Client: My target is a MaoC-like domain-containing protein from Bacillaceae: MFNLIQWTIKQEDIESYAHASGDHNPIHTDAEYAIKAGLPGCIAHGMLVMALGSRAIDEWCAEPLTSYDARFQAMTYPDEPLAIKGSWINEEAGKGSVIIENEAGEVKMKGIFTVKR

The starting binder is this nanobody: QVQLVESGGGMVQPGGSLRLSCAASGFTFSDYDMAWVRRAPGKGPEWVSTIKKVRGSPYYADSVKGRFTISRDNAKNTLYLQMNSLKPEDTALYYCARISVTTRGGIRTATVYWGQGTQVTVSS

Predicted structure:
């Protein structure tokens, strides 16, 4: 229903979020550590992925967000192109959904949001 | 019902100071990490600062470190952001955020409640 939004997280975005949040888990910032932990490289924080969804909602909706829940279903990598999709669940109540996927259709996050009415 | 109400924004000249407040209600304030997030025109949300639960360990984005101070008063259910040495780049709508991350049935879920924001404008 809403216009599709495309976005890519960069490693510098991940590092900036780590500083601002205090979440310095090395799976986010140390590629060698992430590989030893069984990952293909560094991953983005779930909260950073969730923040991309909030930017999309702000672009779709004139009204401000009041609540936003997210379930994380797969890891998001730096330089991985993402598609952010959304639609109303109950437009009169200001309730909608947002989904973030990669190009292959792998779902990274599913969210439910409410905007002020 | 969770409510977060920001105040203290306004217009200020470069080099000036502002103190933002966020009044919280509807939840046990001391049980949650709290954050300030800002949204500048044409930009996505930027996490500015986080303050951890009861002990109040603060964290800052590099762009504000040394200029901004986050604090909380658990007795008053209030979050603060003291902003000094303000720059035009600090112009944004500033939101108070309550953050929780939980795991239920193996699924990691994050919930954020936002206030409506308070506008900070830094201009000559």

Where do they meet?

Consultant: With each chain numbered sequentially, rather than by an antibody scheme, the binder's CDR3 runs alongside a target strand. Its R108, A110 and V112 form backbone hydrogen bonds with target F72, A70 and Y68, next to the target's helical M47 and M50. CDR2 meets target A20 to G22, while the framework adds contacts that include a salt bridge from R39 to target D58. All structures and outcomes here are computed, and nothing is measured in a lab.

Client: What happens with I to T at position 99 and A to L at position 110?

Consultant: I99 rests against target M47, and A110 against target M50 and F72. This mutant is a far poorer predicted binder, so the start remains our working design, the one to beat. The mutant has no reliable placement. Leucine may crowd the site, or threonine may weaken a hydrophobic contact, but their effects cannot be separated.

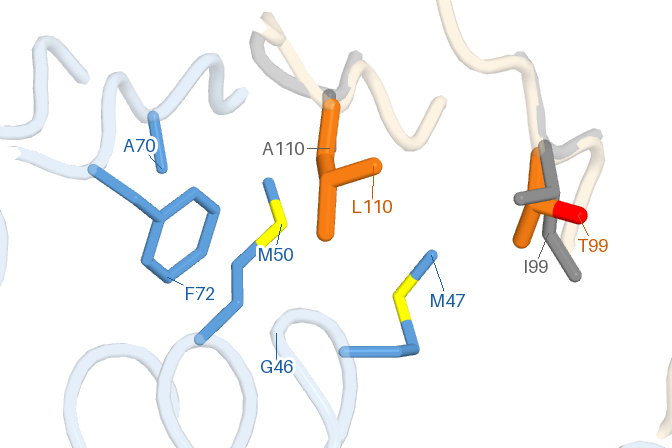
Binder substitutions I to T at 99 and A to L at 110 near target M47, M50 and F72, with old side chains gray, new ones orange and target residues blue. Dashes in these pictures mark polar contacts in a single prediction; the text counts only contacts that most of the models share.

Client: How about Y to L at position 59, R to A at position 108 and V to M at position 112?

Consultant: Y59 covers target S21 and G22, R108 pairs with target F72, and V112 touches target M47 and M50. The combination is predicted to be severely damaging. No dependable complex emerges, and any of these substitutions could be responsible.

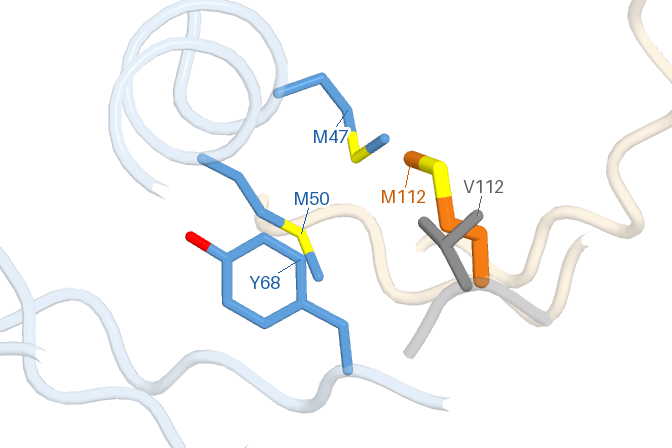
V to M at binder position 112, overlaid on the earlier design's pose, near target M47, M50 and Y68.

Client: And T to S at position 111?

Consultant: T111 lies against target D69 and hydrogen-bonds to it. Serine is predicted to be tolerated, with no real gain, so threonine stays. The hydrogen bond survives without the packing, while binder V101 and T109 settle against target M47 and R71, respectively. The methyl group seems dispensable.

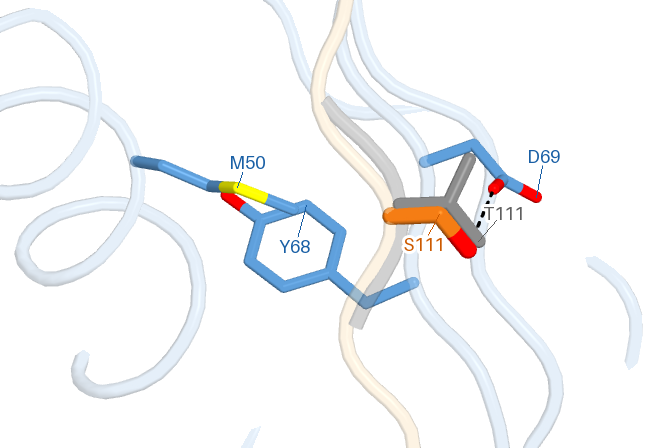
T to S at binder position 111, with target M50, Y68 and D69.

Client: What does A to K at position 110 do?

Consultant: Alanine's small side chain tucks against target M50 and F72. With lysine, the nanobody is less likely to bind, by the model, and A110 stays. The new geometry is uncertain, but a long, charged side chain probably suits this hydrophobic spot poorly.

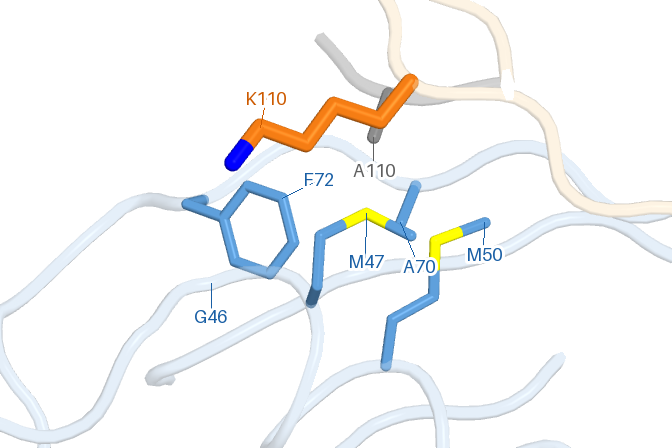
A to K at binder position 110, among target M47, M50, A70 and F72.

Client: What about I to Q at position 107 with T to I at position 109?

Consultant: I107 leans on target R71, while T109 only grazes target A70 and R71. The pair underperforms badly in silico and is dropped. Its contacts cannot be trusted. Glutamine might cover the nonpolar stem of that arginine less well, though the substitution at 109 could matter as much.

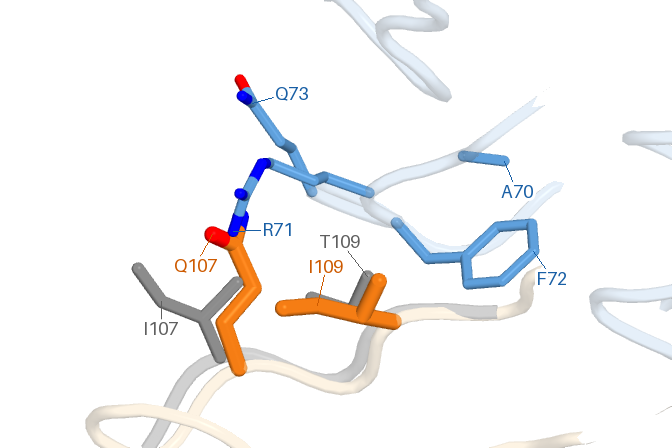
I to Q at binder position 107 and T to I at 109, along target A70 to Q73.

Client: Suppose T to I at position 109 comes with T to N at position 50?

Consultant: T109 brushes the target strand, and T50 in CDR2 hydrogen-bonds to the backbone of target A20 and touches S21. This mutant is much less likely to bind, by the model, so both threonines stay. It finds no convincing position. Asparagine may disturb the close backbone fit, but the isoleucine shared with the previous mutant is also a suspect.

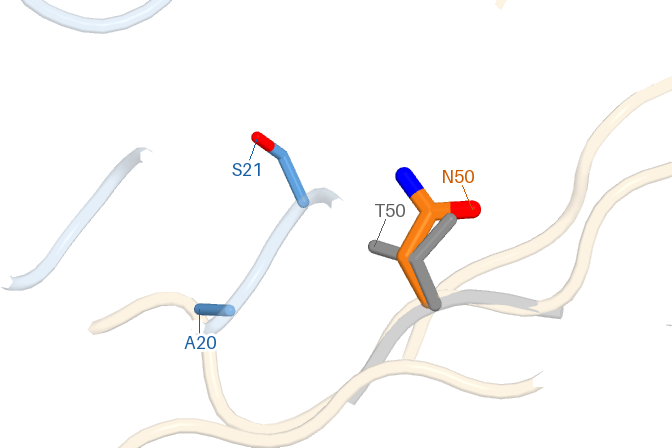
T to N at binder position 50, beside target A20 and S21.

Client: How does R to Y at position 108 fare?

Consultant: R108 holds target F72 backbone to backbone. Tyrosine makes a poorer predicted binder and is not kept. The docking becomes uncertain, perhaps because a rigid ring fits badly where a flexible chain lies.

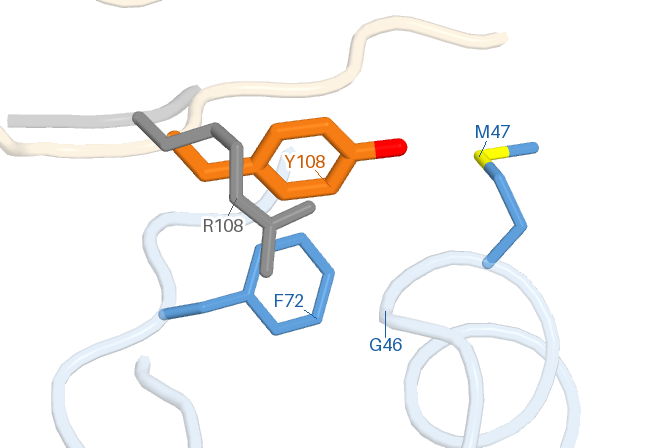
R to Y at binder position 108, near target G46, M47 and F72.

Client: And R to I at position 108?

Consultant: Starting from the same backbone pairing with target F72, this substitution is predicted to be highly damaging, so arginine remains. There is no trustworthy structure to inspect, but branching close to the backbone may hinder the pairing.

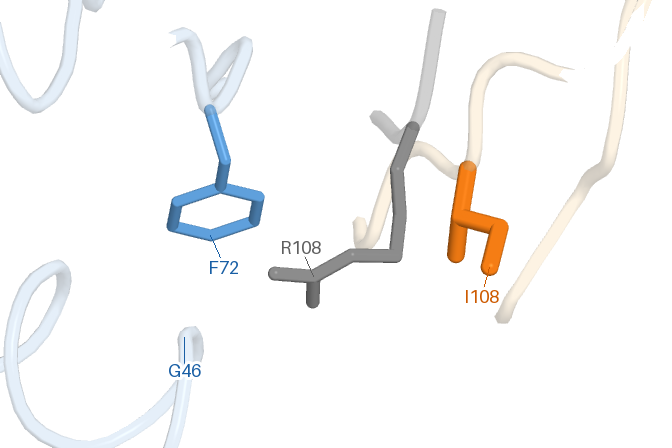
R to I at binder position 108, overlaid on the earlier design's pose, with target G46 and F72.

Client: What of R to M at position 108 plus V to I at position 112?

Consultant: R108 pairs with target F72, and V112 pairs with target Y68 while touching M47 and M50. The mutant performs about equally in silico, and the working design is unchanged. Those contacts persist, M108 also nestles against target F72, and binder T109 meets target R71. Methionine is long, flexible and unbranched, suggesting that shape matters more than charge at 108.

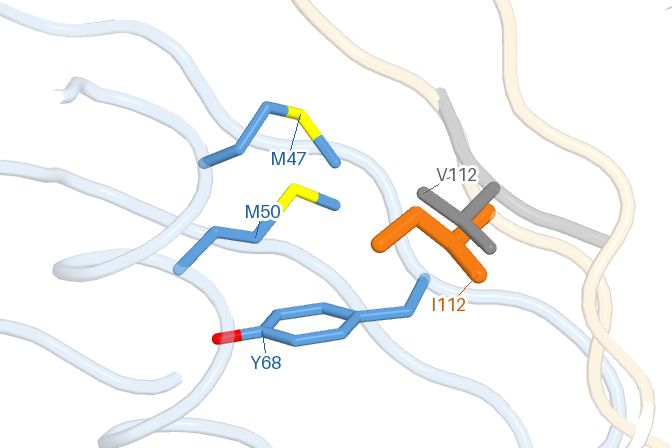
V to I at binder position 112, with target M47, M50 and Y68.

Client: What follows from Y to T at position 59 and T to E at position 109?

Consultant: Y59 lies over target S21 and G22, and T109 skims target A70 and R71. The result is a much poorer predicted binder, and it is set aside. No clear binding arrangement appears. Losing the ring could be costly, but neither substitution is seen alone.

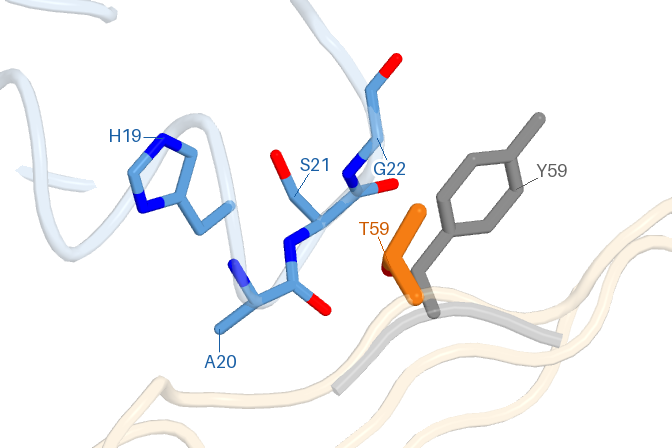
Y to T at binder position 59, overlaid on the earlier design's pose, near target H19 to G22.

Client: And V to W at position 112?

Consultant: Valine sits against target M47 and M50. Tryptophan greatly underperforms in silico and is not adopted. The model cannot place this mutant with confidence. Since isoleucine fits, the likely problem is bulk, which could push the binder's backbone away from target Y68.

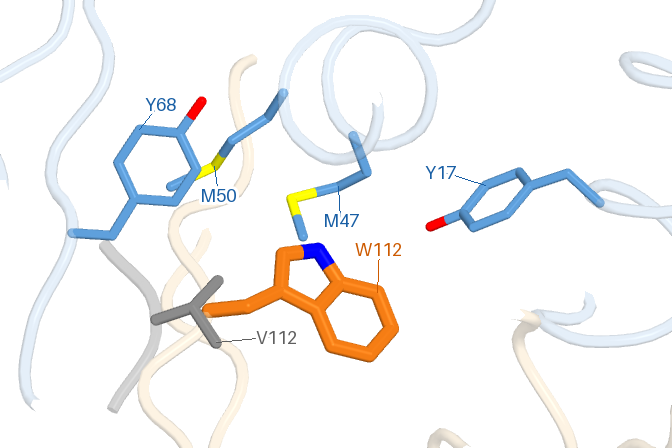
V to W at binder position 112, overlaid on the earlier design's pose, among target Y17, M47, M50 and Y68.

Client: How about V to K at position 101 with V to I at position 112?

Consultant: V101 hardly reaches target M47, whereas V112 contacts both M47 and M50. This mutant is a better predicted binder and becomes the working design. K101 now lies against target M47, and I112 keeps valine's contacts. Binder T109 also meets target R71, and binder W114 gains a backbone hydrogen bond with target T66. Lysine's longer reach may help, given that I112 with M108 changes little, but that is only an inference.

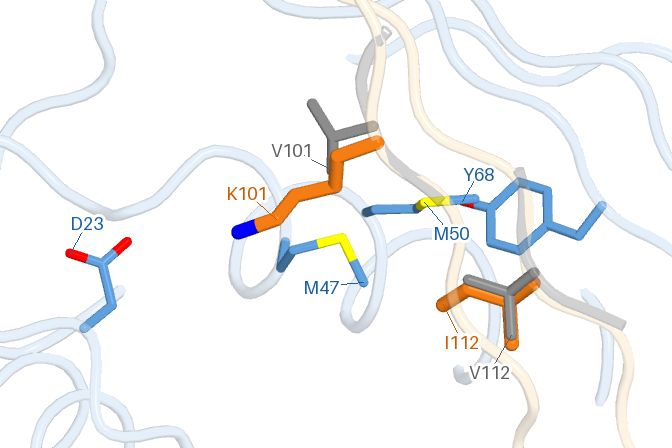
V to K at binder position 101 and V to I at 112, near target D23, M47, M50 and Y68.

Client: What does T to Y at position 109 do?

Consultant: In the working design, T109 touches target R71. Tyrosine is predicted to be advantageous and is carried forward. It has the same partner, but its ring probably offers a broader surface for arginine's flat, charged group.

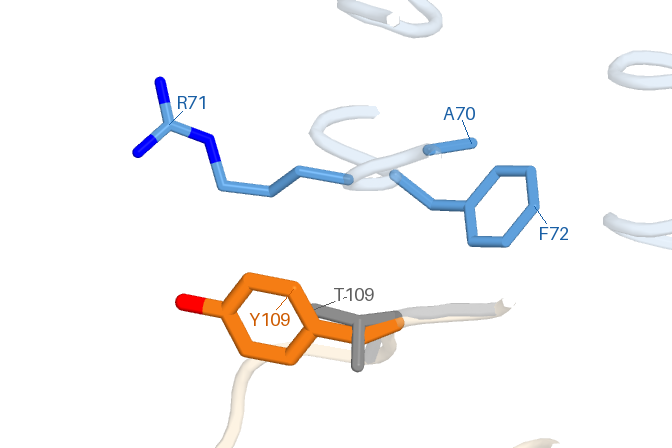
T to Y at binder position 109, beside target A70, R71 and F72.

Client: And S to R at position 100, I to V at position 107 and T to S at position 111?

Consultant: S100 has no lasting contact with the target, I107 leans on target R71, and T111 both touches and hydrogen-bonds to target D69. Together the substitutions outperform the working design in silico, and all are kept. V107 still meets R71, S111 retains just the hydrogen bond, and binder K52 gains one to the backbone of target S21. R100 finds no steady partner. These contacts do not reveal which substitution helps.

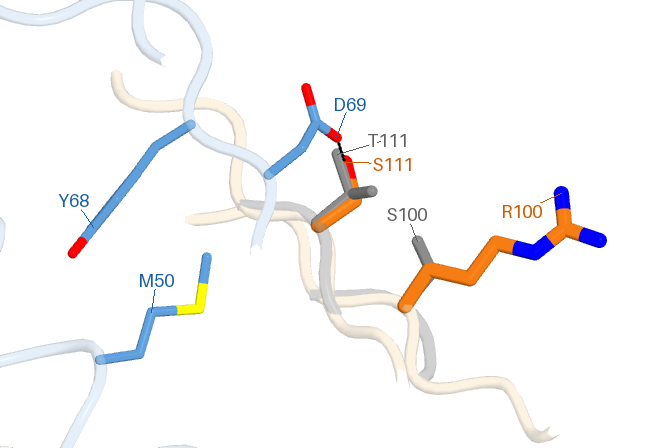
S to R at binder position 100 and T to S at 111, with target M50, Y68 and D69.

Client: What about Y to F at position 113?

Consultant: Y113 now rests on target T66 and S67. With phenylalanine the nanobody is more likely to bind, by the model, making this the working design. The ring keeps both neighbours, while binder K52 loses its bond to target S21. The hydroxyl seems unnecessary, although the contacts do not explain the gain.

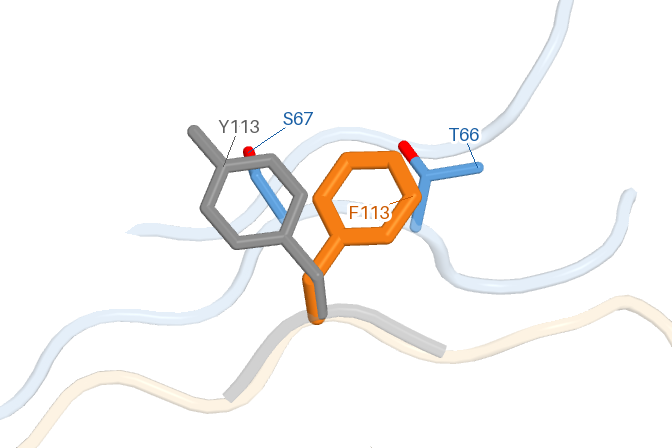
Y to F at binder position 113, against target T66 and S67.

Client: What happens with S to T at position 111?

Consultant: S111 hydrogen-bonds to target D69. Restoring threonine is predicted to be strongly damaging, so serine stays. T111 keeps the bond and adds packing against D69, but a salt bridge that the working design now has between binder K101 and target D23 disappears. Since the two residues are interchangeable in the starting design, the methyl group's effect seems to depend on the surrounding loop, which it may shift here.

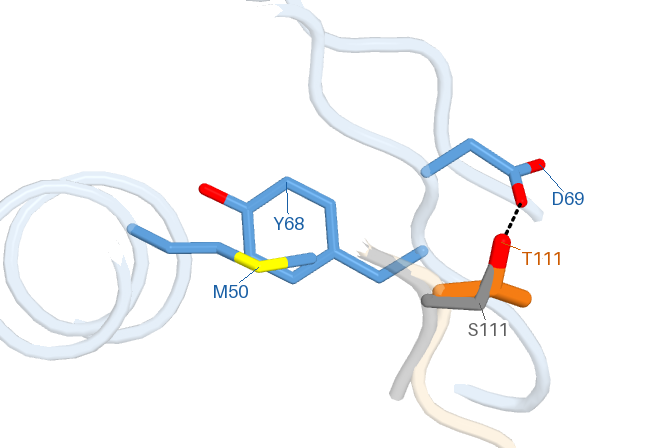
S to T at binder position 111, near target M50, Y68 and D69.

Client: And F to H at position 113?

Consultant: F113 spans target T66 and S67. Histidine underperforms in silico and is not retained. It touches only S67, and binder S111 trades its hydrogen bond to target D69 for simple contact. A smaller, more polar ring probably covers this stretch of strand less well.

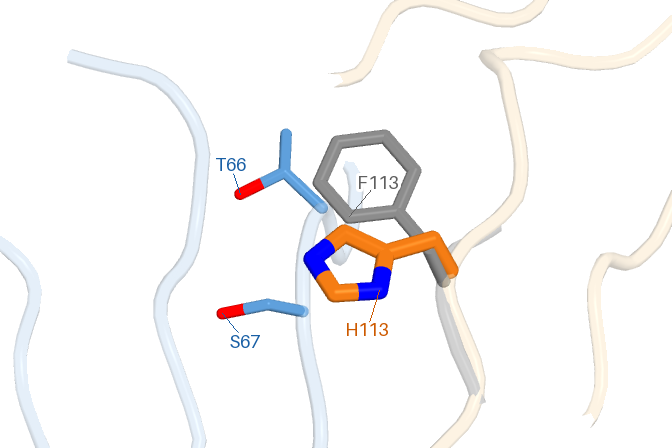
F to H at binder position 113, beside target T66 and S67.

Client: Which design comes out best overall?

Consultant: The one carrying R100, K101, V107, Y109, S111, I112 and F113. It is a far better predicted binder than the start, with a confidently modelled interface. Its sequence is: QVQLVESGGGMVQPGGSLRLSCAASGFTFSDYDMAWVRRAPGKGPEWVSTIKKVRGSPYYADSVKGRFTISRDNAKNTLYLQMNSLKPEDTALYYCARIRKTTRGGVRYASIFWGQGTQVTVSS

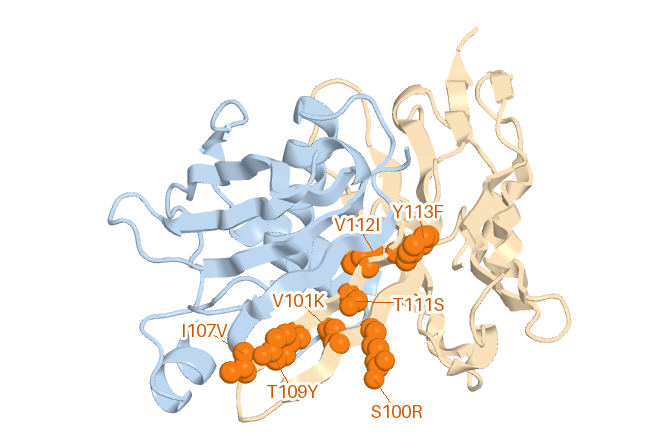
The whole final complex, with the target pale blue, the binder pale orange and side chains that differ from the start as orange spheres.

Client: So what does this target want from a binder?

Consultant: The predictions favor backbone pairing with the target strand from T66 to F72, through binder positions 108, 110, 112 and 114. Along it, they prefer a long, flexible side chain at 108, small alanine at 110, and valine or isoleucine at 112 against the target methionines. In between, they favor tyrosine at 109 against target R71, serine at 111 for target D69, and phenylalanine at 113 over target T66 and S67.

The best design also has a small hydrophobic residue at 107 and a lysine at 101 reaching target M47 and D23. It preserves binder T50, Y59 and I99, whose substitutions appear only in combinations, and the untested framework contacts.

The predictions argue against tyrosine or isoleucine at 108, lysine and possibly other large residues at 110, tryptophan at 112, histidine at 113, and threonine at 111 once the loop around it has changed.